The target is a cystatin domain-containing protein from Strongyloidea, possibly a single domain of it.

Target sequence: MALKTTFLVPLLAFTIQNVISQGMPGGLTPQNPSDPSYMESAWKAAKDVNERASNSMYMMVPIKVVQVQTQVVAGINQNMEILYGDSTCRRGAIATSAVSAANCQLMPNGNRALYNVQLYARPWENYEQFTVTKIRDVAPGEQI

Starting minibinder sequence: SNKELEVIILTIQNMVLILQEYQAKGKSDKEFLKDMPKLFKAMYKMHGLYDPKKDKEQEEEHEEIIKQFIKVYKKIMGQ

Modelled complex:
């Protein structure tokens, strides 16, 4: 949608002044977890998730992004809860960096776990930093 | 649309913080203008607004917003 110039300058002025007077932009903003960009991030995070997996015989792959919140911070913070599950890729047979949708297929009855995944991105610098923490195992048949 | 406007506002908020960082590091307005279309594109993609068929049109709109942002920011800051 084209933003007409008659609205652009007032919008800029109002927004810039609000940021300057309040000191910092925004708290966490809920986002739609179904947006494909979050699953793309989940696949990128799989390396770090599998490095944190303790005793799994199989590499885990993302199943579903359950929740997303974003925050403006001179860049983009994405705070995600992501469900991961065992895949056809055996641990030790490939590197965690090699886990991908092309290489590893979700096992329908494998173990599942919920992870917190934070991504800090500076797209203009091609910078991404992932921080992952296991929340809990997910029981077979549990709806998430 | 309301969603596109919200994303534009979020991107403007982000650009305030980034321009302050550029100025502290001695980076130029030309560098900022070159770099911020990448932020806009990322913000649009993450919110489901990016259309590859309109890539050039969206980039031109974003570049105009960034140019006006620099002008308005500098006026507000007395620069």
């Amino acid at each position: 949608m084209a933003l007409k110039t008659t609205f652009l300058v007032p919008l800029l002025a109002f927004t810039i002044q609000n940021v300057i007077s309040q000191g910092m932009p925004g708290g966490l903003t809920p986002q739609n977890p179904s947006d494909p960009s979050y699953m793309e991030s989940a696949w990128k995070a799989a390396k770090d998730v599998n490095e944190r997996a303790s005793n799994s015989m199989y590499m885990m792959v993302p199943i579903k992004v359950v929740q997303v919140q974003t925050q403006v911070v001179a860049g983009i913070n994405q705070n995600m809860e992501i469900l991961y599950g065992d895949s056809t890729c055996r641990r030790g047979a490939i590197a965690t960096s090699a886990v991908s949708a092309a290489n590893c297929q979700l096992m329908p009855n494998g173990n599942r776990a919920l992870y917190n995944v934070q991504l800090y991105a500076r797209p203009w610098e091609n910078y991404e930093q992932f921080t992952v923490t296991k929340i809990r195992d997910v029981a077979p048949g549990e709806q998430i | 649309s309301n969603k596109e406007l919200e994303v534009i506002i979020l991107t403007i908020q982000n650009m305030v913080l980034i321009l302050q960082e550029y100025q502290a590091k001695g980076k130029s307005d030309k560098e900022f203008l070159k770099d911020m279309p990448k932020l806009f594109k990322a913000m649009y993609k993450m919110h489901g607004l990016y259309d590859p068929k309109k890539d050039k049109e969206q980039e031109e709109e974003h570049e105009e917003i960034i140019k006006q942002f620099i002008k308005v920011y500098k006026k507000i800051m007395g620069q």

All structures and binding effects described here are computed predictions, not measurements.

## Mutant 1: I18V/L19M

In the binder's first helix, Ile18 rests against target Ala74 and Trp124, while Leu19 has no lasting contact with the target. The binder with I18V/L19M is predicted to bind more avidly than the starting design and becomes the baseline.

Val18 keeps the same partners, and Met19 stays off the interface. Binder Tyr22 gains a hydrogen bond to target Trp124 and binder Lys38 meets target Pro123, while binder Met77 leaves target Ile20. The smaller valine may let this region settle closer, although the two swaps cannot be separated.

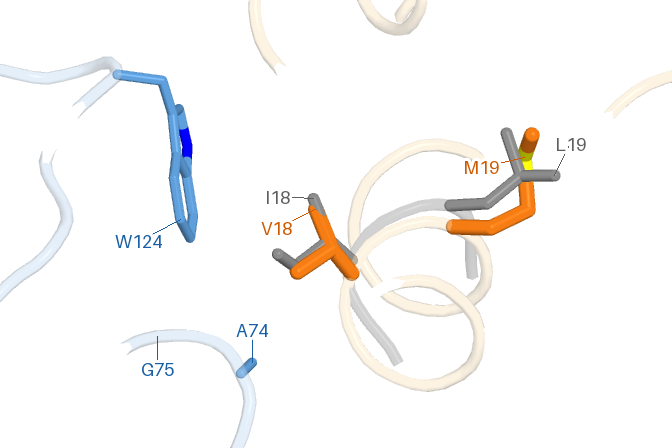
The I18V/L19M site beside target Ala74, Gly75 and Trp124, with old side chains in gray, new ones in orange and target residues in blue. Here and below, any dashes link polar atoms that lie close in one sampled model; a bond that most other predictions lack is treated as absent in the text.

## Mutant 2: D35W

Asp35, in the binder's second helix, lies against target Trp124. With D35W, predicted binding goes down, and the baseline stands.

Trp35 still touches target Trp124, but the hydrogen bond from binder Tyr22 disappears. A second bulky ring may crowd a tryptophan that the binder already surrounds.

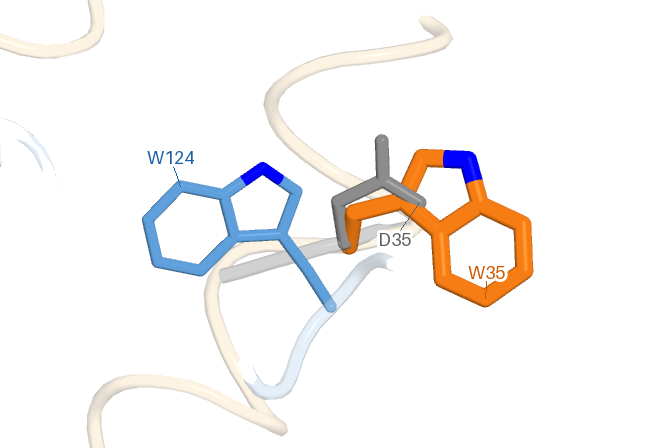
The D35W swap next to target Trp124.

## Mutant 3: N14Q

Asn14, in the binder's first helix, hydrogen-bonds to the backbone of target loop residues Val73 and Gly75. Once N14Q is introduced, the modelled interaction strengthens, and this mutant becomes the baseline.

Gln14 retains only the bond to Gly75. Binder Leu17 picks up target Met24, and binder Glu4 lets go of target Met1. The longer amide may reach the loop with less strain, since the number of hydrogen bonds does not explain the gain.

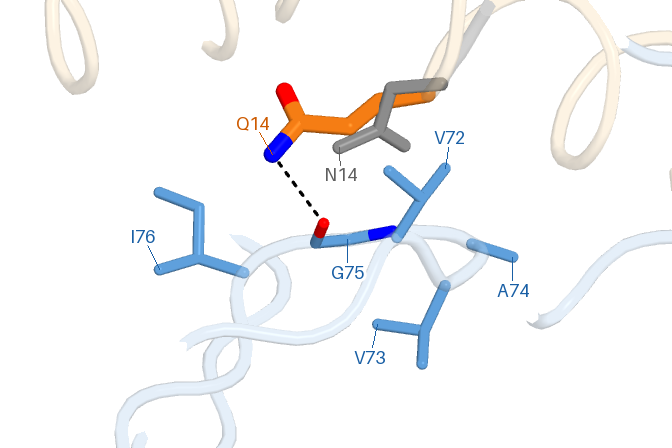
The N14Q swap along the target stretch from Val72 to Ile76.

## Mutant 4: V18M

Binder Val18 sits between target Ala74 and Trp124. The V18M binder is expected to bind far less avidly than the baseline, so valine stays.

Met18 touches the same residues, but binder Leu17, Tyr22 and Ala42 lose contacts with target Val72, Trp124 and Pro123, respectively. The long side chain probably overfills a tight space and displaces its neighbors.

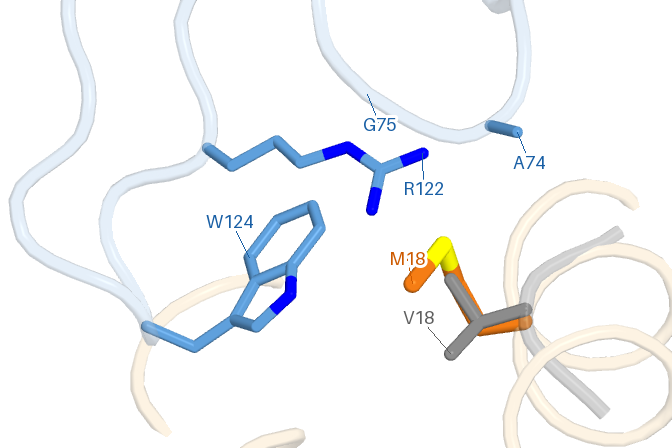
The V18M swap among target Ala74, Gly75, Arg122 and Trp124.

## Mutant 5: V18A/E64A

This mutant shortens binder Val18, beside target Ala74 and Trp124, and third-helix Glu64, which touches target Met1. Computed binding drops with V18A/E64A, and neither swap is kept.

Ala18 only grazes Ala74 and no longer reaches Trp124, while Ala64 has no stable partner. Together with the methionine result, this suggests that position 18 needs an intermediate size, though E64A may share in the loss.

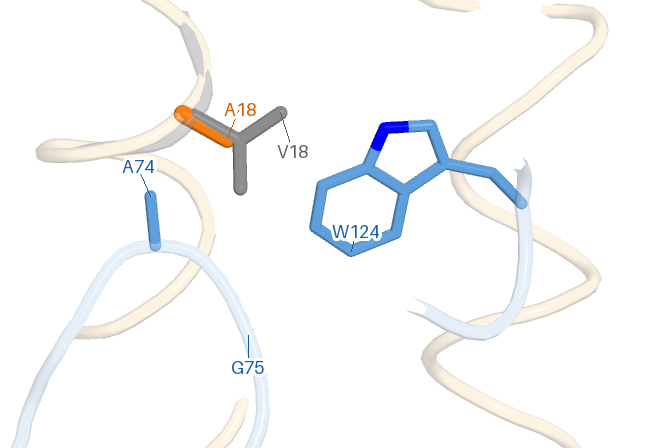
The V18A swap near target Ala74, Gly75 and Trp124.

## Mutant 6: L39F

Leu39, in the binder's second helix, nestles against target Ile76 and Trp124. With L39F in place, the predicted interaction weakens sharply, and the baseline is retained.

Phe39 keeps both partners and binder Gln14 gains contacts with the target loop, but binder Leu17 loses target Val72 and Val73. The rigid ring likely needs more room than leucine and shifts the loop against the first helix.

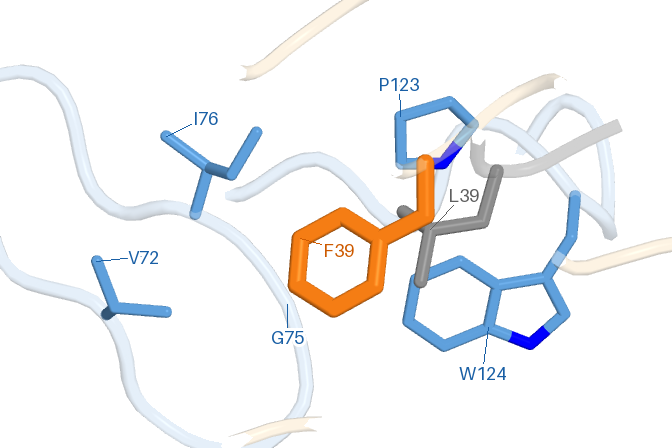
The L39F swap with target Val72, Gly75, Ile76, Pro123 and Trp124.

## Mutant 7: E4Y

Glu4, near the start of the binder's first helix, only brushes target Ala2. The binder with E4Y should bind about as avidly as the baseline, by prediction, and the swap is not adopted.

Tyr4 finds no consistent partner, which suggests that this peripheral position contributes little.

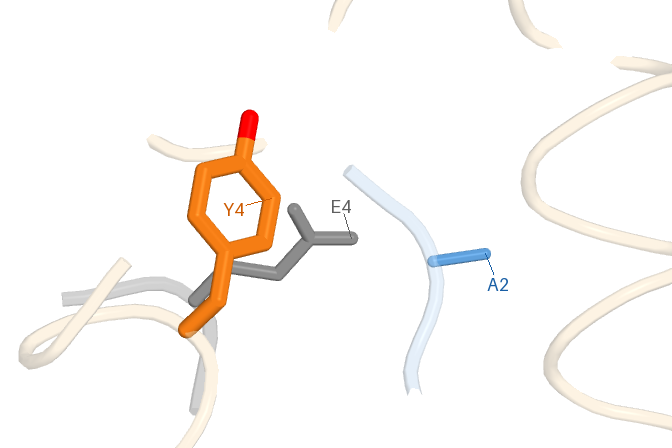
The E4Y swap near target Ala2.

## Mutant 8: V16F/E61Y

Val16, in the binder's first helix, contacts target Ile16 and Val19, and Glu61, in its third, contacts target Met1. For V16F/E61Y, predicted binding stays roughly put, as does the baseline.

Phe16 additionally reaches target Ile20. Tyr61 trades target Met1 for Ala2 and Leu3, with a hydrogen bond to the Leu3 backbone. Binder Tyr73, however, loses target Ile16, so the gains and losses may cancel.

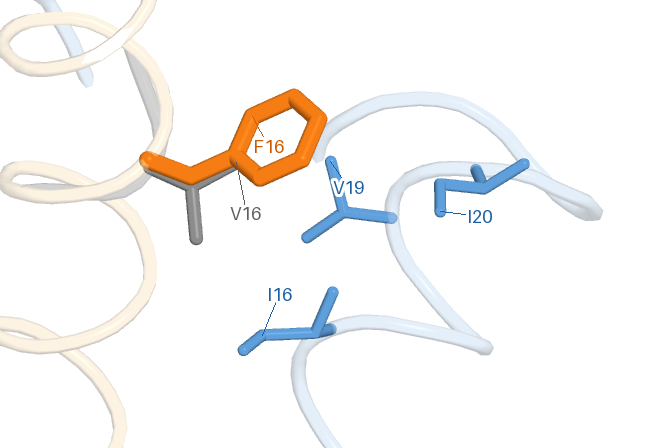
The V16F swap facing target Ile16, Val19 and Ile20.

## Mutant 9: E21A/E61D

Glu21, in the binder's first helix, forms a salt bridge with target Arg122 and lies near the like-charged target Glu125. Binder Glu61 touches target Met1. Once E21A/E61D is introduced, the computed interaction weakens greatly, and the pair is discarded.

Ala21 has no lasting target contact, while Asp61 hydrogen-bonds to the Met1 backbone. Losing the salt bridge is the likelier cause, and would outweigh any relief from repulsion by Glu125, but neither swap is tested alone.

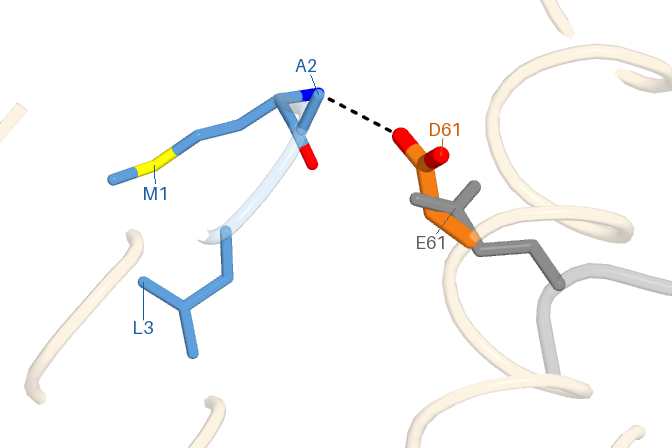
The E61D swap beside target Met1, Ala2 and Leu3.

## Mutant 10: L17Q/E64K

Leu17, in the binder's first helix, covers target Met24, Val72, Val73 and Ala74, and binder Glu64 touches target Met1. The L17Q/E64K binder is predicted to bind much less avidly than the baseline, which remains in place.

Of that patch, Gln17 keeps only Ala74, hydrogen-bonding to its backbone, and binder Val18 loses Ala74. Lys64 bonds to the backbone of target Leu3. A polar amide is probably a poor substitute for leucine on this nonpolar surface, although E64K may contribute.

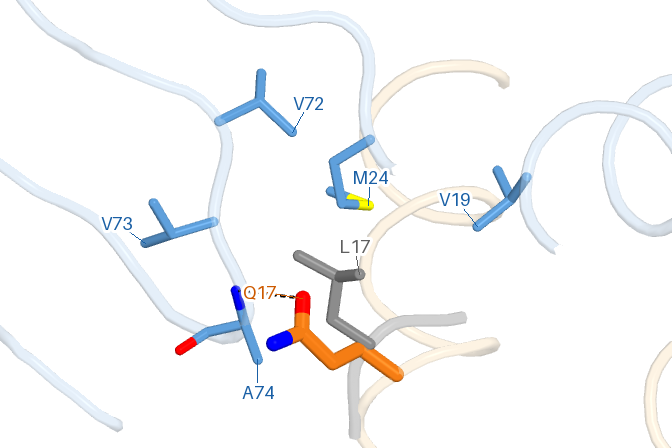
The L17Q swap among target Val19, Met24, Val72, Val73 and Ala74.

## Mutant 11: E21H/D35Y

These swaps replace binder Glu21, the salt-bridge partner of target Arg122, and binder Asp35, which adjoins target Trp124. Modelled binding falls steeply with E21H/D35Y, so both acidic residues stay.

His21 makes no persistent contact, and Tyr35 remains against Trp124. The mutant repeats two features of earlier losses, a missing salt bridge and a ring at position 35, and either or both could be responsible.

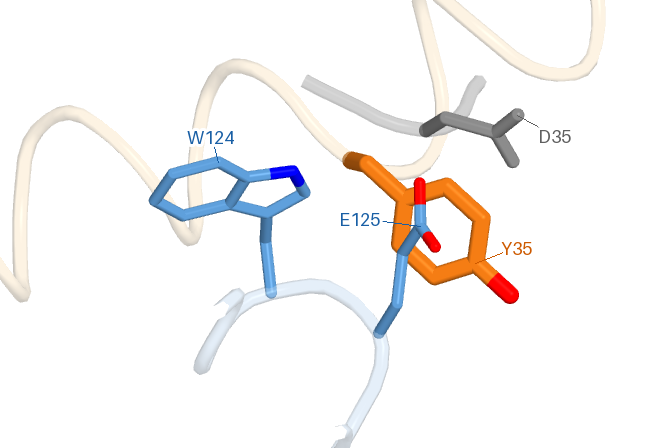
The D35Y swap next to target Trp124 and Glu125.

## Mutant 12: Y22R/K45H

Tyr22, in the binder's first helix, hydrogen-bonds to target Trp124, and Lys45, in its second, skims target Ser37. On introducing Y22R/K45H, the predicted interaction weakens, and the baseline is unchanged.

Arg22 makes only glancing contact with Trp124, while His45 hydrogen-bonds to target Glu40. Arginine may be a poor replacement for an aromatic ring in a region that also holds the positive target Arg122, but the contacts do not single out either swap.

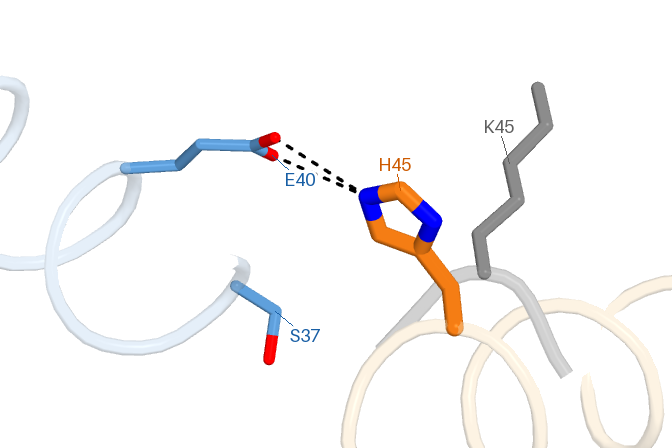
The K45H swap near target Ser37 and Glu40.

## Mutant 13: E64I

Binder Glu64 contacts Met1 at the target's N-terminus. The E64I binder is expected to bind about as avidly as the baseline and is not carried forward.

Ile64 gives up Met1 and just grazes target Leu8. The glutamate thus appears dispensable, which points toward V18A and L17Q as the costly swaps in mutants 5 and 10.

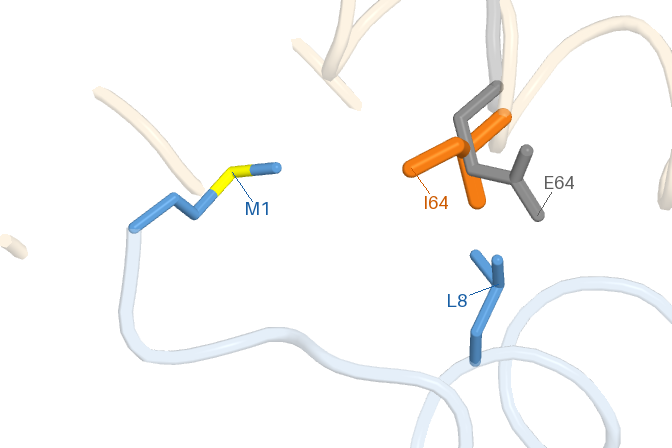
The E64I swap with target Met1 and Leu8.

## Mutant 14: I9L

Ile9, in the binder's first helix, leans on Leu11 of the target's N-terminal helix. With I9L, computed binding is essentially level, and isoleucine is retained.

Leu9 meets the same residue. The two isomers presumably offer a similar nonpolar surface at a site that tolerates either shape.

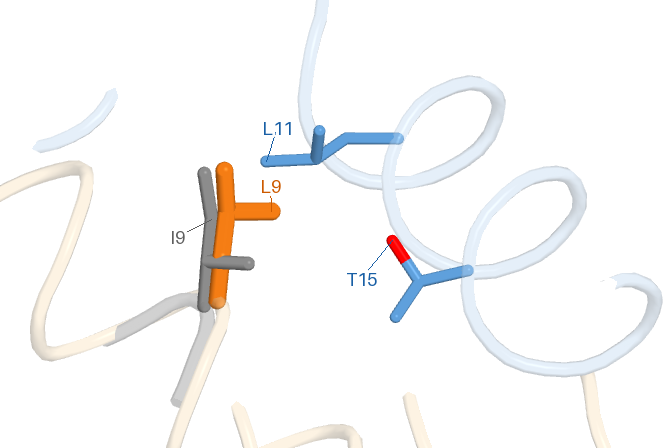
The I9L swap beside target Leu11 and Thr15.

## Mutant 15: M46Q/H62Q

Met46, in the binder's second helix, touches target Ser37, Ile76 and Gln78, whereas His62, in its third, has no regular target partner. Once M46Q/H62Q is introduced, the predicted interaction strengthens, and both swaps enter the baseline.

Gln46 hydrogen-bonds to target Gln78, makes a backbone hydrogen bond with Ser37 and lies against Tyr38. Gln62 stays away from the target. An amide plausibly suits this polar patch better than methionine, though an indirect effect of H62Q cannot be excluded.

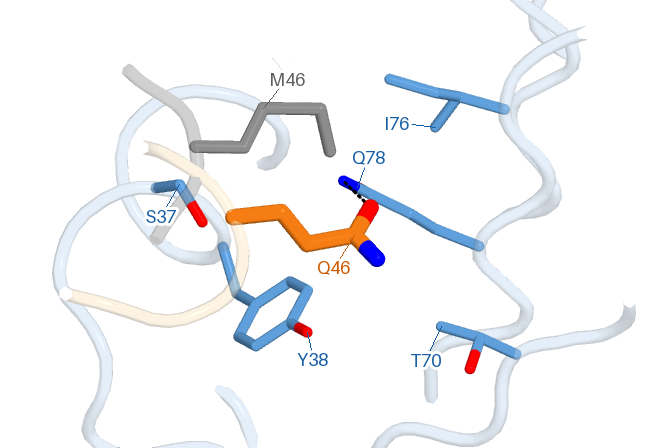
The M46Q swap among target Ser37, Tyr38, Thr70, Ile76 and Gln78.

## Mutant 16: E21L/L39Y

Binder Glu21 pairs with target Arg122, and binder Leu39 fits against target Gly75, Ile76 and Trp124. The binder with E21L/L39Y is predicted to bind far less avidly than the baseline and is set aside.

Leu21 has no salt bridge and merely brushes target Ala74. Tyr39 adds a hydrogen bond to the Gly75 backbone, but binder Leu17 loses target Val72, as it does with Phe39. Both the missing charge and the larger ring are plausible causes.

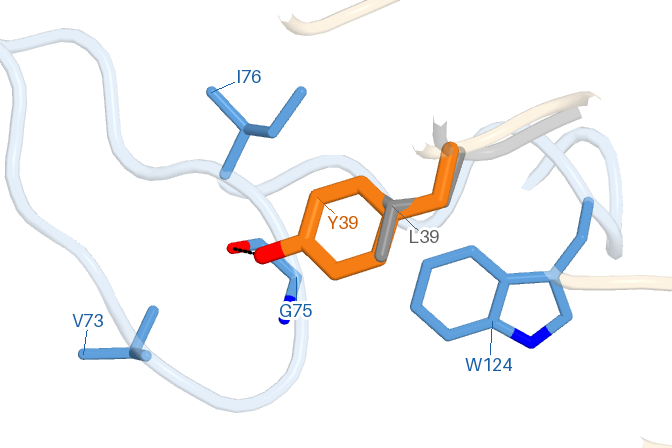
The L39Y swap with target Val73, Gly75, Ile76 and Trp124.

## Mutant 17: Y22F/K45R

Binder Tyr22 hydrogen-bonds to target Trp124, and binder Lys45 lightly touches target Ser37. With Y22F/K45R, predicted binding holds about steady, and the baseline is kept.

Phe22 and Arg45 make only faint contact with Trp124 and Ser37, respectively. Unless K45R compensates, the tyrosine's hydrogen bond matters little, so its disappearance in earlier mutants is more likely a sign of rearrangement than the cause of their losses.

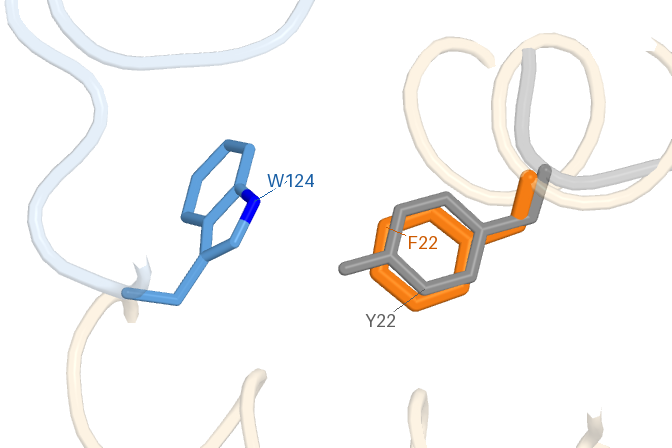
The Y22F swap next to target Trp124.

## Overall design

The best design is mutant 15, which carries N14Q/I18V/L19M/M46Q/H62Q. It is predicted to bind far more strongly than the starting design, with a confidently modelled interface.

Final sequence: SNKELEVIILTIQQMVLVMQEYQAKGKSDKEFLKDMPKLFKAMYKQHGLYDPKKDKEQEEEQEEIIKQFIKVYKKIMGQ

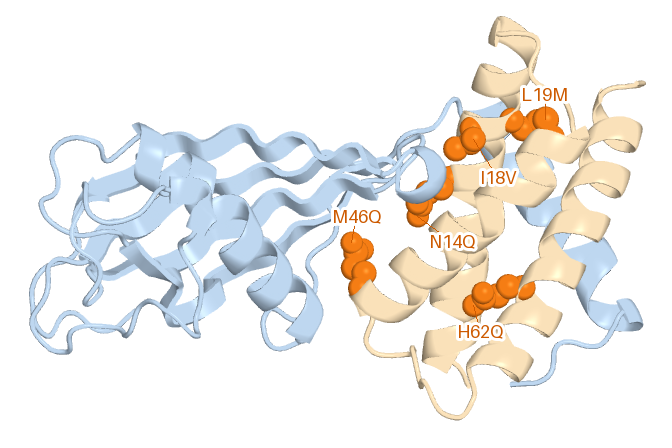
The whole final complex, with the target in pale blue, the binder in pale orange and side chains that differ from the start as orange spheres.

## What the target wants

The predictions favor a close nonpolar fit around the target's Val72–Ile76 stretch and Trp124, supplied by leucine at binder positions 17 and 39 and a compact valine at 18. Around this core they favor polar partners: Gln14 for the target's Gly75 backbone, Glu21 for its Arg122, and Gln46 for its Ser37 and Gln78. The evidence for positions 17, 21 and 46 comes only from paired swaps.

Binder Ile9, Ile12, Val16, Ile65, Phe69, Val72, Tyr73 and Ile76 provide a second hydrophobic face for the target's N-terminal helix. Of these, only positions 9 and 16 are varied, and both appear to accept another nonpolar residue. Positions 4, 61 and 64 seem to offer little to gain.

The predictions disfavor a long or very small side chain at binder position 18, aromatic rings at 35 or 39, a polar residue at 17 and removal of the acid at 21. A new hydrogen bond does not appear to make up for disturbed packing or a lost salt bridge.